User: How does this nanobody sit on its target, bacterial S-adenosylmethionine decarboxylase proenzyme?

Target: MPEHSPVGRHILLELSGCSAALLRSEEQLECLLVEGARAGGATVVSSHFHGFEPQGVSGVVVIAESHVTIHTWPEHGYAAVDVFTCGEHLVADCVGDEVVARLRADHVKRTVVNRAPAGSDVLPPVSQNVEGACYA

Starting nanobody: DVQLVESGGGLVQAGGSLGLSCAASGTISIRGPYGWYRQAPGKQREMVATSLLSGSLFYADSAKGRFTISRDNAKNTVYLQMNSLKPEDTAVYYCNYDDRPNDEYTKLYWGQGTQVTVSS

The two are predicted to dock like this:
Amino acid sequence: MPEHSPVGRHILLELSGCSAALLRSEEQLECLLVEGARAGGATVVSSHFHGFEPQGVSGVVVIAESHVTIHTWPEHGYAAVDVFTCGEHLVADCVGDEVVARLRADHVKRTVVNRAPAGSDVLPPVSQNVEGACYA
Amino acid sequence: DVQLVESGGGLVQAGGSLGLSCAASGTISIRGPYGWYRQAPGKQREMVATSLLSGSLFYADSAKGRFTISRDNAKNTVYLQMNSLKPEDTAVYYCNYDDRPNDEYTKLYWGQGTQVTVSS
């Protein structure tokens, strides 16, 4: 059991073609991410979501071994999601899969980043497919 | 490499039924999403039904109540039972498996597709 390991699995998800109405809804997104985290095998501790003007939602679900986050751009049908856990890698994968399915995206890009302290010799390189991840 | 082979397609009249199956070759453990997509002429490929390792099932709105996905992990096989078929269901149906061979990348496997044609 790696409960003392600072090594984590960080899954970055680019979700496109999502419903604008869903991506505006603070309440639905909170419910969806909490339910997705639980279905994927995570233990939910708390959650906090904030709706922006004129639109968009940013939120976090705190889980026992880290978090799930989201930020939405309803005007683009786009959501940026990350799942981070320093526990079982299968849990991170399962939570990611549940969230993607529940958000009903038309297209999903998935990038996995291993996280560890500097000097660790097992970190693979960061994915090179980071197109369109940030907006001006 | 994994190969996905679909079977069960064909021509059927509206209101009829077809059962599709997809078998994955090789000695891999299916851990990612495993399910069915379809592509009608001139349209983008769309999800029809997906089975997650957790047991969660997801259906496109057009498929709910008519289609049933099931999964046999021991045989690396996924099934799609399609009932009450409509002409709008005419498409090539593909099974899809999201393989994760390492932490940096995923590898999507697609079958060759099986044609489903629903006549009015």
């Amino acid at each position: 059991m790696p409960e003392h390991s600072p090594v984590g699995r960080h899954i970055l998800l680019e979700l496109s073609g999502c419903s604008a109405a869903l991506l505006r809804s603070e309440e639905q997104l909170e419910c969806l991410l909490v339910e997705g985290a639980r279905a994927g095998g995570a233990t939910v501790v708390s959650s906090h979501f904030h709706g922006f003007e004129p639109q968009g939602v940013s939120g976090v679900v705190v889980i026992a071994e880290s978090h799930v986050t989201i930020h939405t751009w309803p005007e683009h049908g786009y959501a940026a999601v990350d799942v981070f856990t320093c526990g079982e890698h299968l849990v991170a994968d399962c939570v990611g899969d549940e969230v993607v399915a529940r958000l009903r995206a038309d297209h999903v890009k998935r990038t996995v980043v291993n996280r560890a302290p500097a000097g660790s010799d097992v970190l693979p390189p960061v994915s090179q497919n980071v197109e369109g991840a940030c907006y001006a | 490499d994994v190969q996905l082979v679909e079977s069960g397609g064909g021509l059927v009249q509206a209101g009829g039924s077809l059962g599709l199956s997809c078998a994955a070759s090789g000695t891999i453990s299916i851990r990612g999403p495993y399910g069915w997509y379809r592509q009608a002429p001139g349209k983008q490929r769309e999800m029809v039904a997906t089975s997650l390792l957790s047991g969660s099932l997801f259906y496109a709105d057009s498929a709910k109540g008519r289609f049933t996905i099931s999964r046999d992990n021991a045989k690396n096989t996924v099934y799609l039972q399609m009932n009450s078929l409509k002409p709008e269901d005419t498409a090539v149906y593909y099974c899809n498996y999201d393989d994760r061979p390492n932490d940096e990348y995923t590898k999507l496997y697609w079958g060759q597709g099986t044609q489903v044609t629903v006549s009015s």

Expert: Numbering each chain sequentially, the binder's CDR2 lies along a target helix: L52 and L53 cover target L90, D97 and E98, S54 and S56 hydrogen-bond to target E98, and F58 rests on target A101 and R102. In CDR3, R100 forms a salt bridge with target D97. All structures and binding effects here are computed, not measured.

User: Binder S54 hydrogen-bonds to target E98. How does S54->P change binding?

Expert: It sharply erodes predicted binding, leaving no reliable pose. Proline has no hydrogen-bond donor for the carboxylate and may also distort the loop.

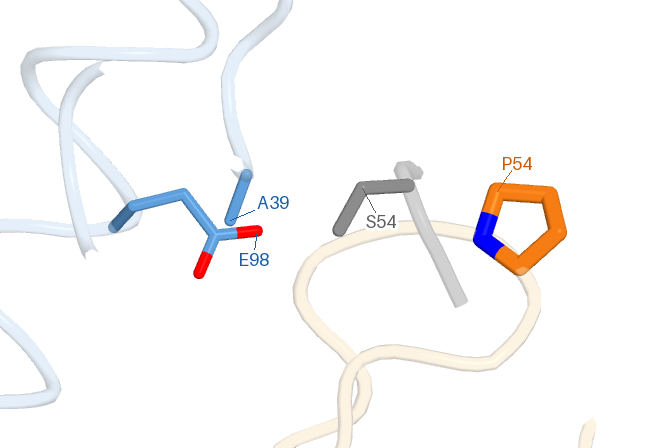
S54->P near target A39 and E98, overlaid on the parent's pose, with the old side chain gray, the new orange and target residues blue. Each close-up shows one of several predicted models, with close polar atoms joined by dashes; the description keeps to bonds found in a majority of the models.

User: In CDR3, E104 grazes target V112 and V126. Does E104->Y raise binding?

Expert: It does in the prediction, and this design becomes the parent. Y104 packs against target V112, N114, L123 and V126 and hydrogen-bonds to N114. A ring probably suits this largely nonpolar patch better than a charge. The pose shifts, giving binder T106 a backbone hydrogen bond to target Q128 and breaking binder D61's salt bridge with target R104.

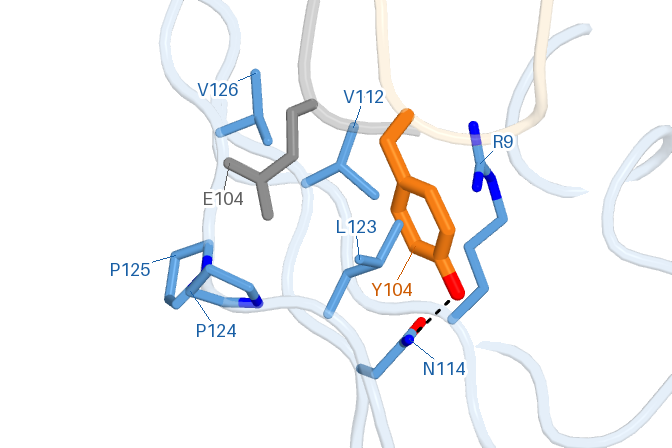
E104->Y among target V112, N114, L123 and V126.

User: Binder G32 skims target D97, T50 has no steady contact, and Y59 pairs backbones with target A136. With G32->Y/T50->I/Y59->S, is binding tightened or loosened?

Expert: Greatly loosened, by the look of the model, with no dependable pose. Tyrosine may crowd CDR1, but the three effects cannot be separated.

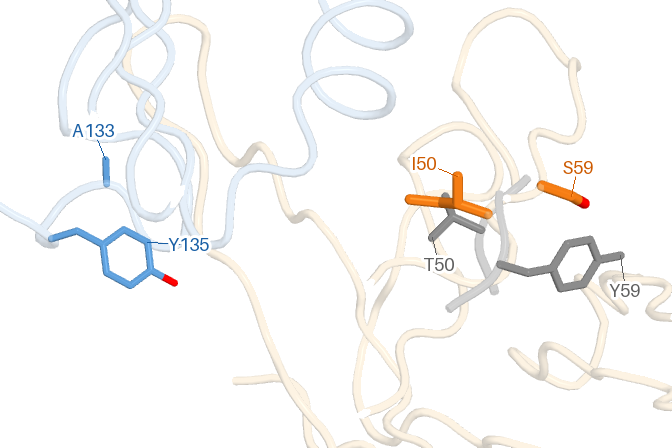
T50->I/Y59->S near target A133 and Y135.

User: Binder F58 lies against target A101, R102 and Y135. Does F58->E gain or lose affinity relative to the parent?

Expert: It loses much of its predicted affinity and finds no convincing placement. Glutamate likely sacrifices the ring's packing while bringing negative charge near target E98.

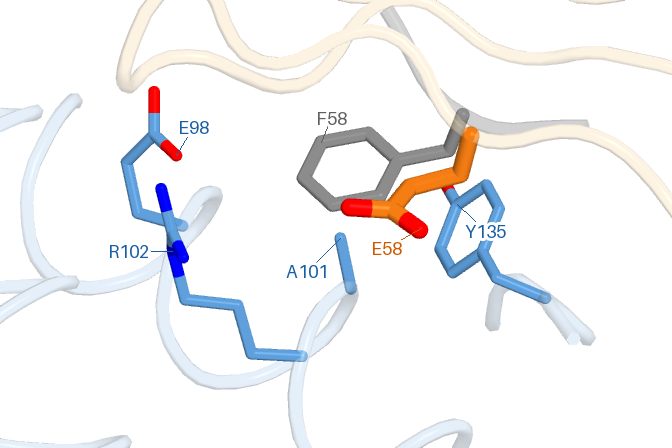
F58->E on the parent's pose, with target E98, A101, R102 and Y135.

User: In CDR3, Y105 rests on target V126. Weaker or stronger with Y105->F?

Expert: Neither, as modelled, so the parent stays. F105 packs against target V126 and Q128, suggesting the hydroxyl is dispensable.

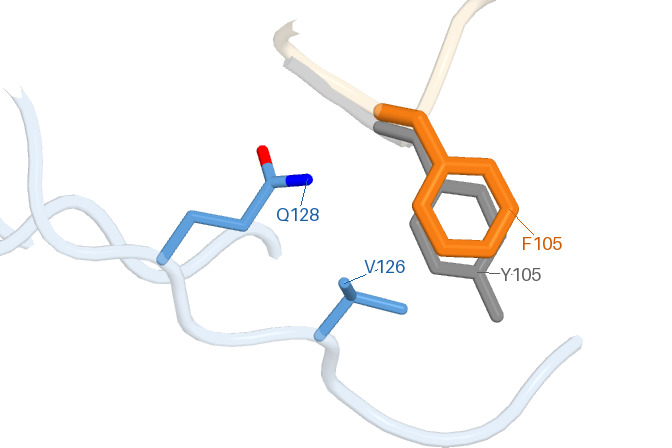
Y105->F beside target V126 and Q128.

User: Binder R31 brushes target L90 and D97, S54 bonds to target E98, and Y104 covers the patch around target L123. Is R31->W/S54->G/Y104->W a help, a hindrance or neither?

Expert: A major predicted hindrance, without a trustworthy pose. Losing the serine's bond could contribute, as could either bulky tryptophan.

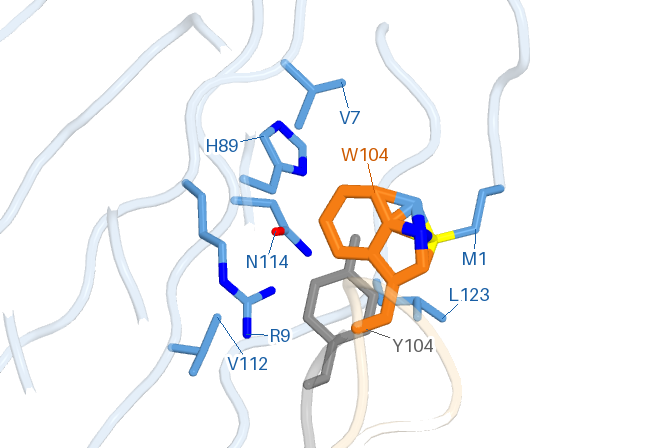
Y104->W with target R9, V112, N114 and L123.

User: Binder G32 skims target D97, L53 packs against target L90 and C94, and Y59 pairs with target A136's backbone. How does G32->D/L53->V/Y59->D change binding?

Expert: It severely erodes computed binding, and no clear pose emerges. Aspartate near target D97 may be repelled, and valine has less reach than leucine, but neither is tested alone.

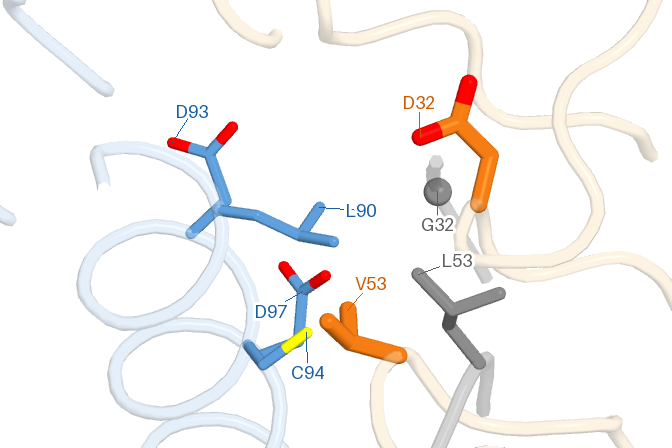
L53->V/G32->D on the parent's pose, with target L90, D93, C94 and D97.

User: Binder R100 pairs with target D97 but lies near the like-charged target R110. Does R100->L raise binding?

Expert: It doesn't; predicted binding falls steeply and the placement becomes uncertain. The salt bridge apparently outweighs any repulsion that leucine relieves.

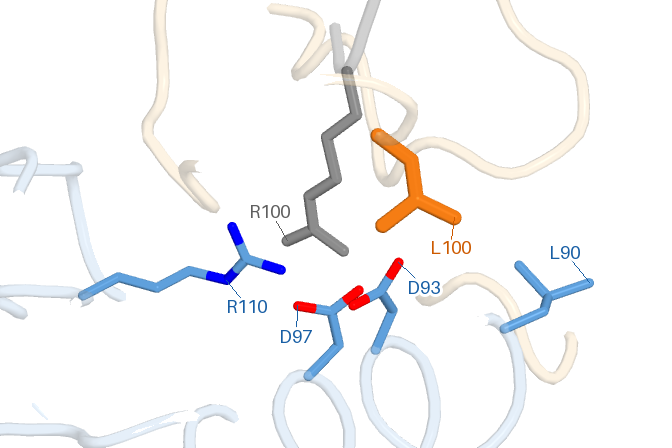
R100->L on the parent's pose, with target L90, D93, D97 and R110.

User: Binder T50 lacks a steady partner, S54 bonds to target E98, and Y104 both packs against and bonds to target N114. Does T50->Q/S54->Y/Y104->F tighten or loosen binding?

Expert: It is expected to loosen it greatly, with no credible pose. Two hydrogen-bonding groups are displaced or removed, which may matter, though no single mutation can be blamed.

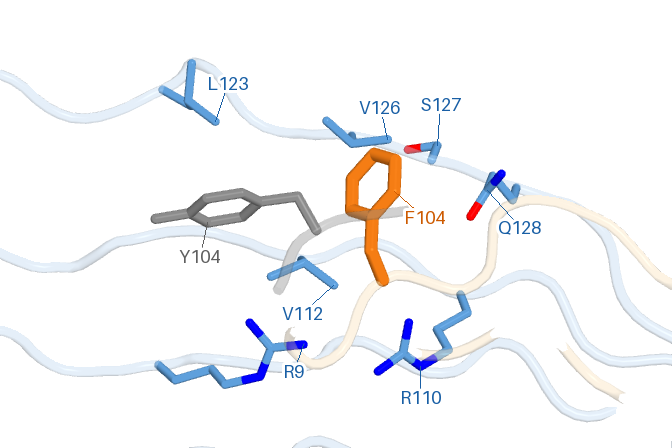
Y104->F on the parent's pose, with target V112, L123 and V126.

User: In CDR3, D98 grazes target V130, Y105 rests on target V126, and L108 packs against target V130. Does D98->Q/Y105->W/L108->H gain or lose affinity?

Expert: It gains predicted affinity and becomes the parent. Q98 lightly touches target V130 and E131, W105 only brushes target V126 and Q128, and H108 stays against target V130. The pose shifts, and binder R100 now packs against target R110. Removing an acid near target E131 might help, but the contacts don't clearly explain the gain or single out a mutation.

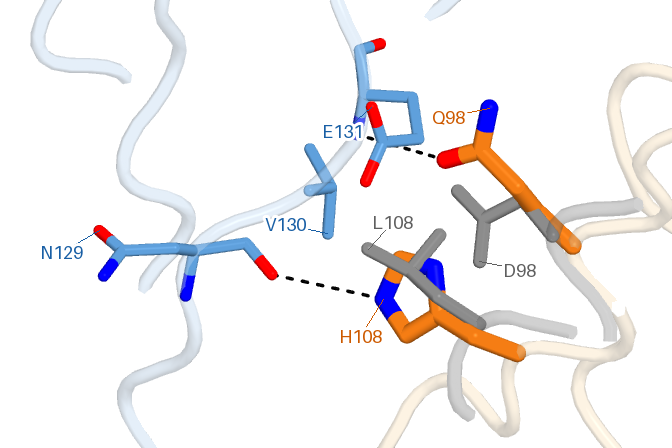
L108->H/D98->Q beside target N129, V130 and E131.

User: Binder F58 covers target A101 and R102. Weaker or stronger with F58->L?

Expert: Weaker, in the prediction. L58 scarcely reaches target A101, and in the shifted pose binder L52 trades target D97 for A101. Since glutamate also fares poorly, this site probably needs a broad ring, beyond mere hydrophobicity.

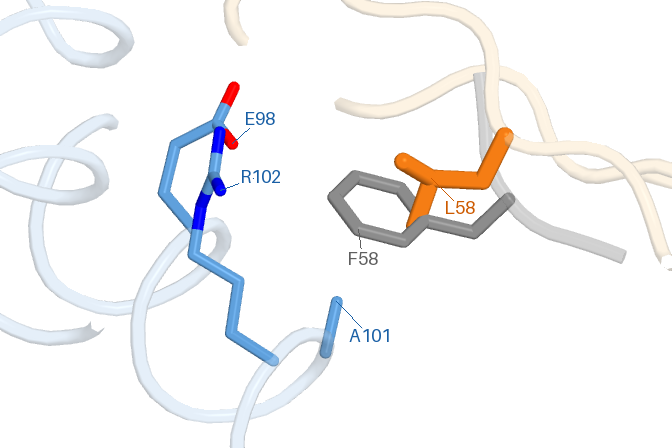
F58->L beside target E98, A101 and R102.

User: Binder Y104 now sits on target L123 and V126. What is your verdict on Y104->T?

Expert: A hindrance to modelled binding. The pose moves, and T104 only grazes target R110 and T111. Threonine seems too short to cover the nonpolar patch.

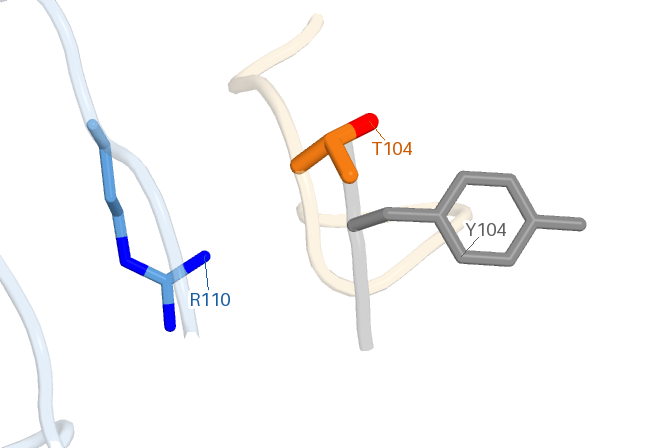
Y104->T near target R110, with the parent overlaid on the new pose.

User: Binder S56 hydrogen-bonds to target E98. What does S56->W do to binding?

Expert: It badly erodes predicted binding, leaving the pose unresolved. The large indole probably cannot reproduce a small hydroxyl's close approach.

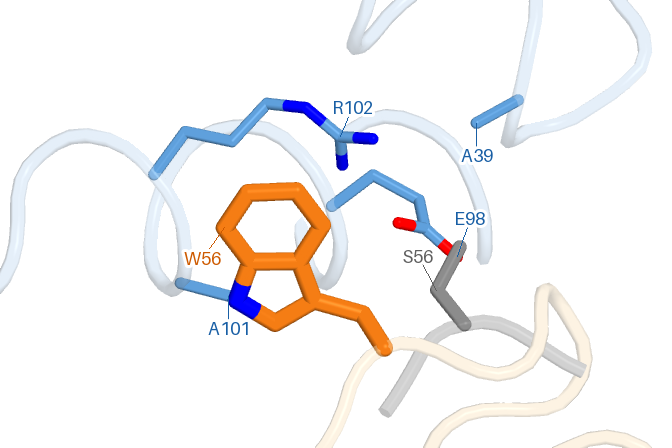
S56->W near target A39, E98, A101 and R102.

User: Binder R31 now forms a salt bridge with target D93, F58 covers target A101 and R102, and Y104 covers target L123 and V126. Does R31->S/F58->L/Y104->F raise binding?

Expert: It doesn't; computed binding drops sharply. In a shifted pose, S31 has no steady partner, L58 hardly meets target A101, and F104 pairs backbones with target R110. F58->L is harmful alone, and the lost salt bridge may add to that.

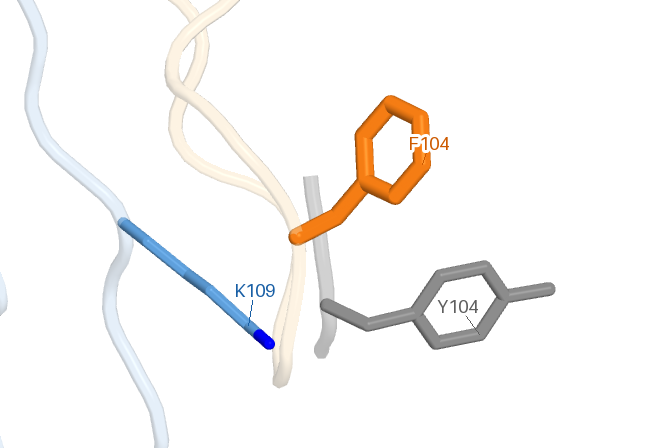
Y104->F near target K109, with the parent overlaid on the new pose.

User: Binder D103 has a hydrogen bond to target H89 and a backbone one to target R9. With D103->G, is binding tightened or loosened?

Expert: Seemingly neither, in the model, so the parent stays. The pose shifts: G103 pairs backbones with target R110, binder N102 meets target V112, and binder W105 meets target H107 and V108. These contacts may offset the lost bonds.

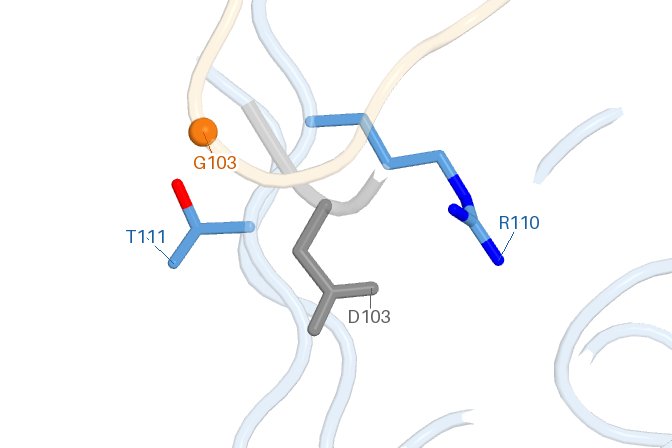
D103->G near target R110 and T111, with the parent overlaid on the new pose.

User: Returning to binder S56 and its bond to target E98, does S56->K gain or lose affinity?

Expert: It loses predicted affinity heavily, with no reliable pose. Although lysine complements the glutamate's charge, it may be too long, and target R102 could repel it. As with tryptophan, size is a plausible problem.

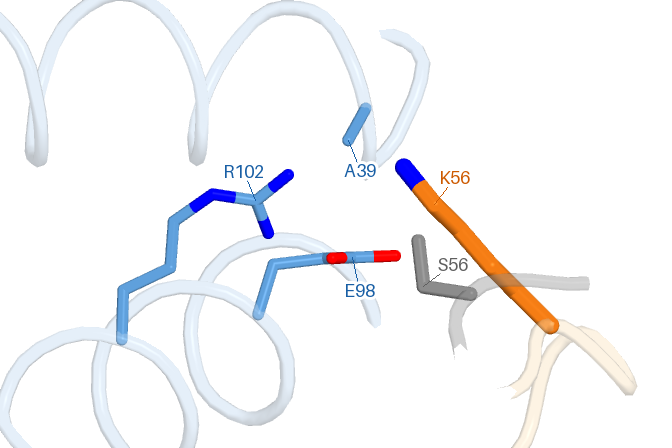
S56->K near target A39, E98 and R102.

User: Binder H108 rests on target V130. Weaker or stronger with H108->Y?

Expert: Weaker, as computed. Y108 packs against target V130 and E131 and hydrogen-bonds to the backbone of target N129 and E131, while binder R100 loses its packing against target R110. That loss might outweigh the additions, but the contacts leave the cause unclear.

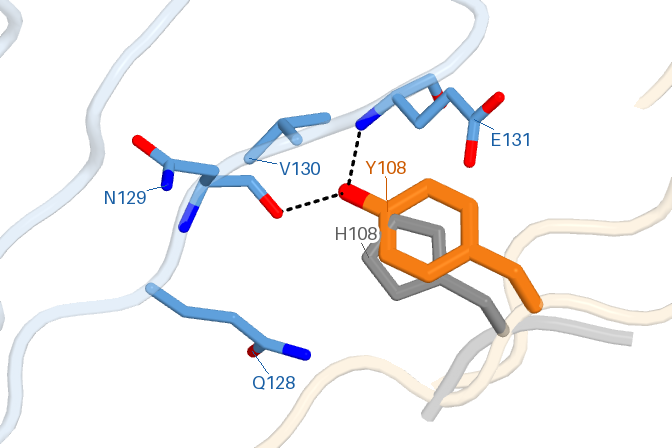
H108->Y beside target Q128, N129, V130 and E131.

User: Which design is best overall?

Expert: The one carrying D98->Q/E104->Y/Y105->W/L108->H, which has a confidently modelled interface and is predicted to bind far better than the start.

Its sequence: DVQLVESGGGLVQAGGSLGLSCAASGTISIRGPYGWYRQAPGKQREMVATSLLSGSLFYADSAKGRFTISRDNAKNTVYLQMNSLKPEDTAVYYCNYQDRPNDYWTKHYWGQGTQVTVSS

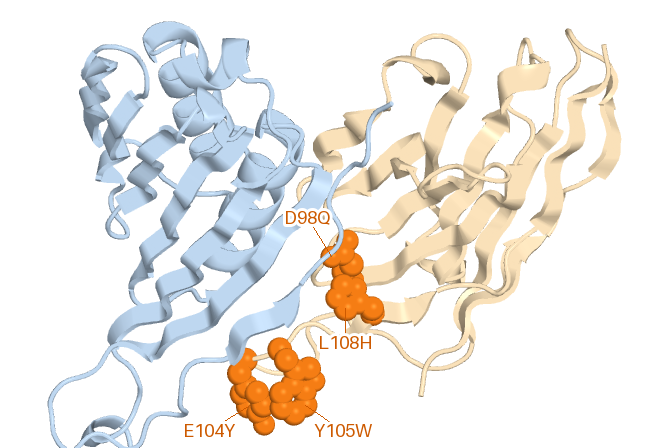
The final complex, with the target pale blue, the binder pale orange and the mutated side chains as orange spheres.

User: What does this target want from a binder?

Expert: Along the target helix, the predictions favor small hydrogen-bond donors at binder 54 and 56 for target E98, and an arginine at binder 100 for target D97. Binder R31 adds a salt bridge to target D93, though it is never changed alone. Binder L52 and L53 supply nonpolar packing, and an aromatic ring at 58 suits target A101 and R102.

In CDR3, they favor tyrosine at 104 against target L123 and V126, and histidine over tyrosine at 108 against target V130, accompanied by binder Q98 and W105. Binder T106 and framework Y37, R45, M47 and W110 extend the interface along target Q128 to A133. Binder positions 103 and 105 appear more forgiving.

The predictions argue against proline at binder 54, large side chains at 56, smaller or acidic replacements for the rings at 58 and 104, and trading the salt bridge at 100 for a hydrophobic side chain.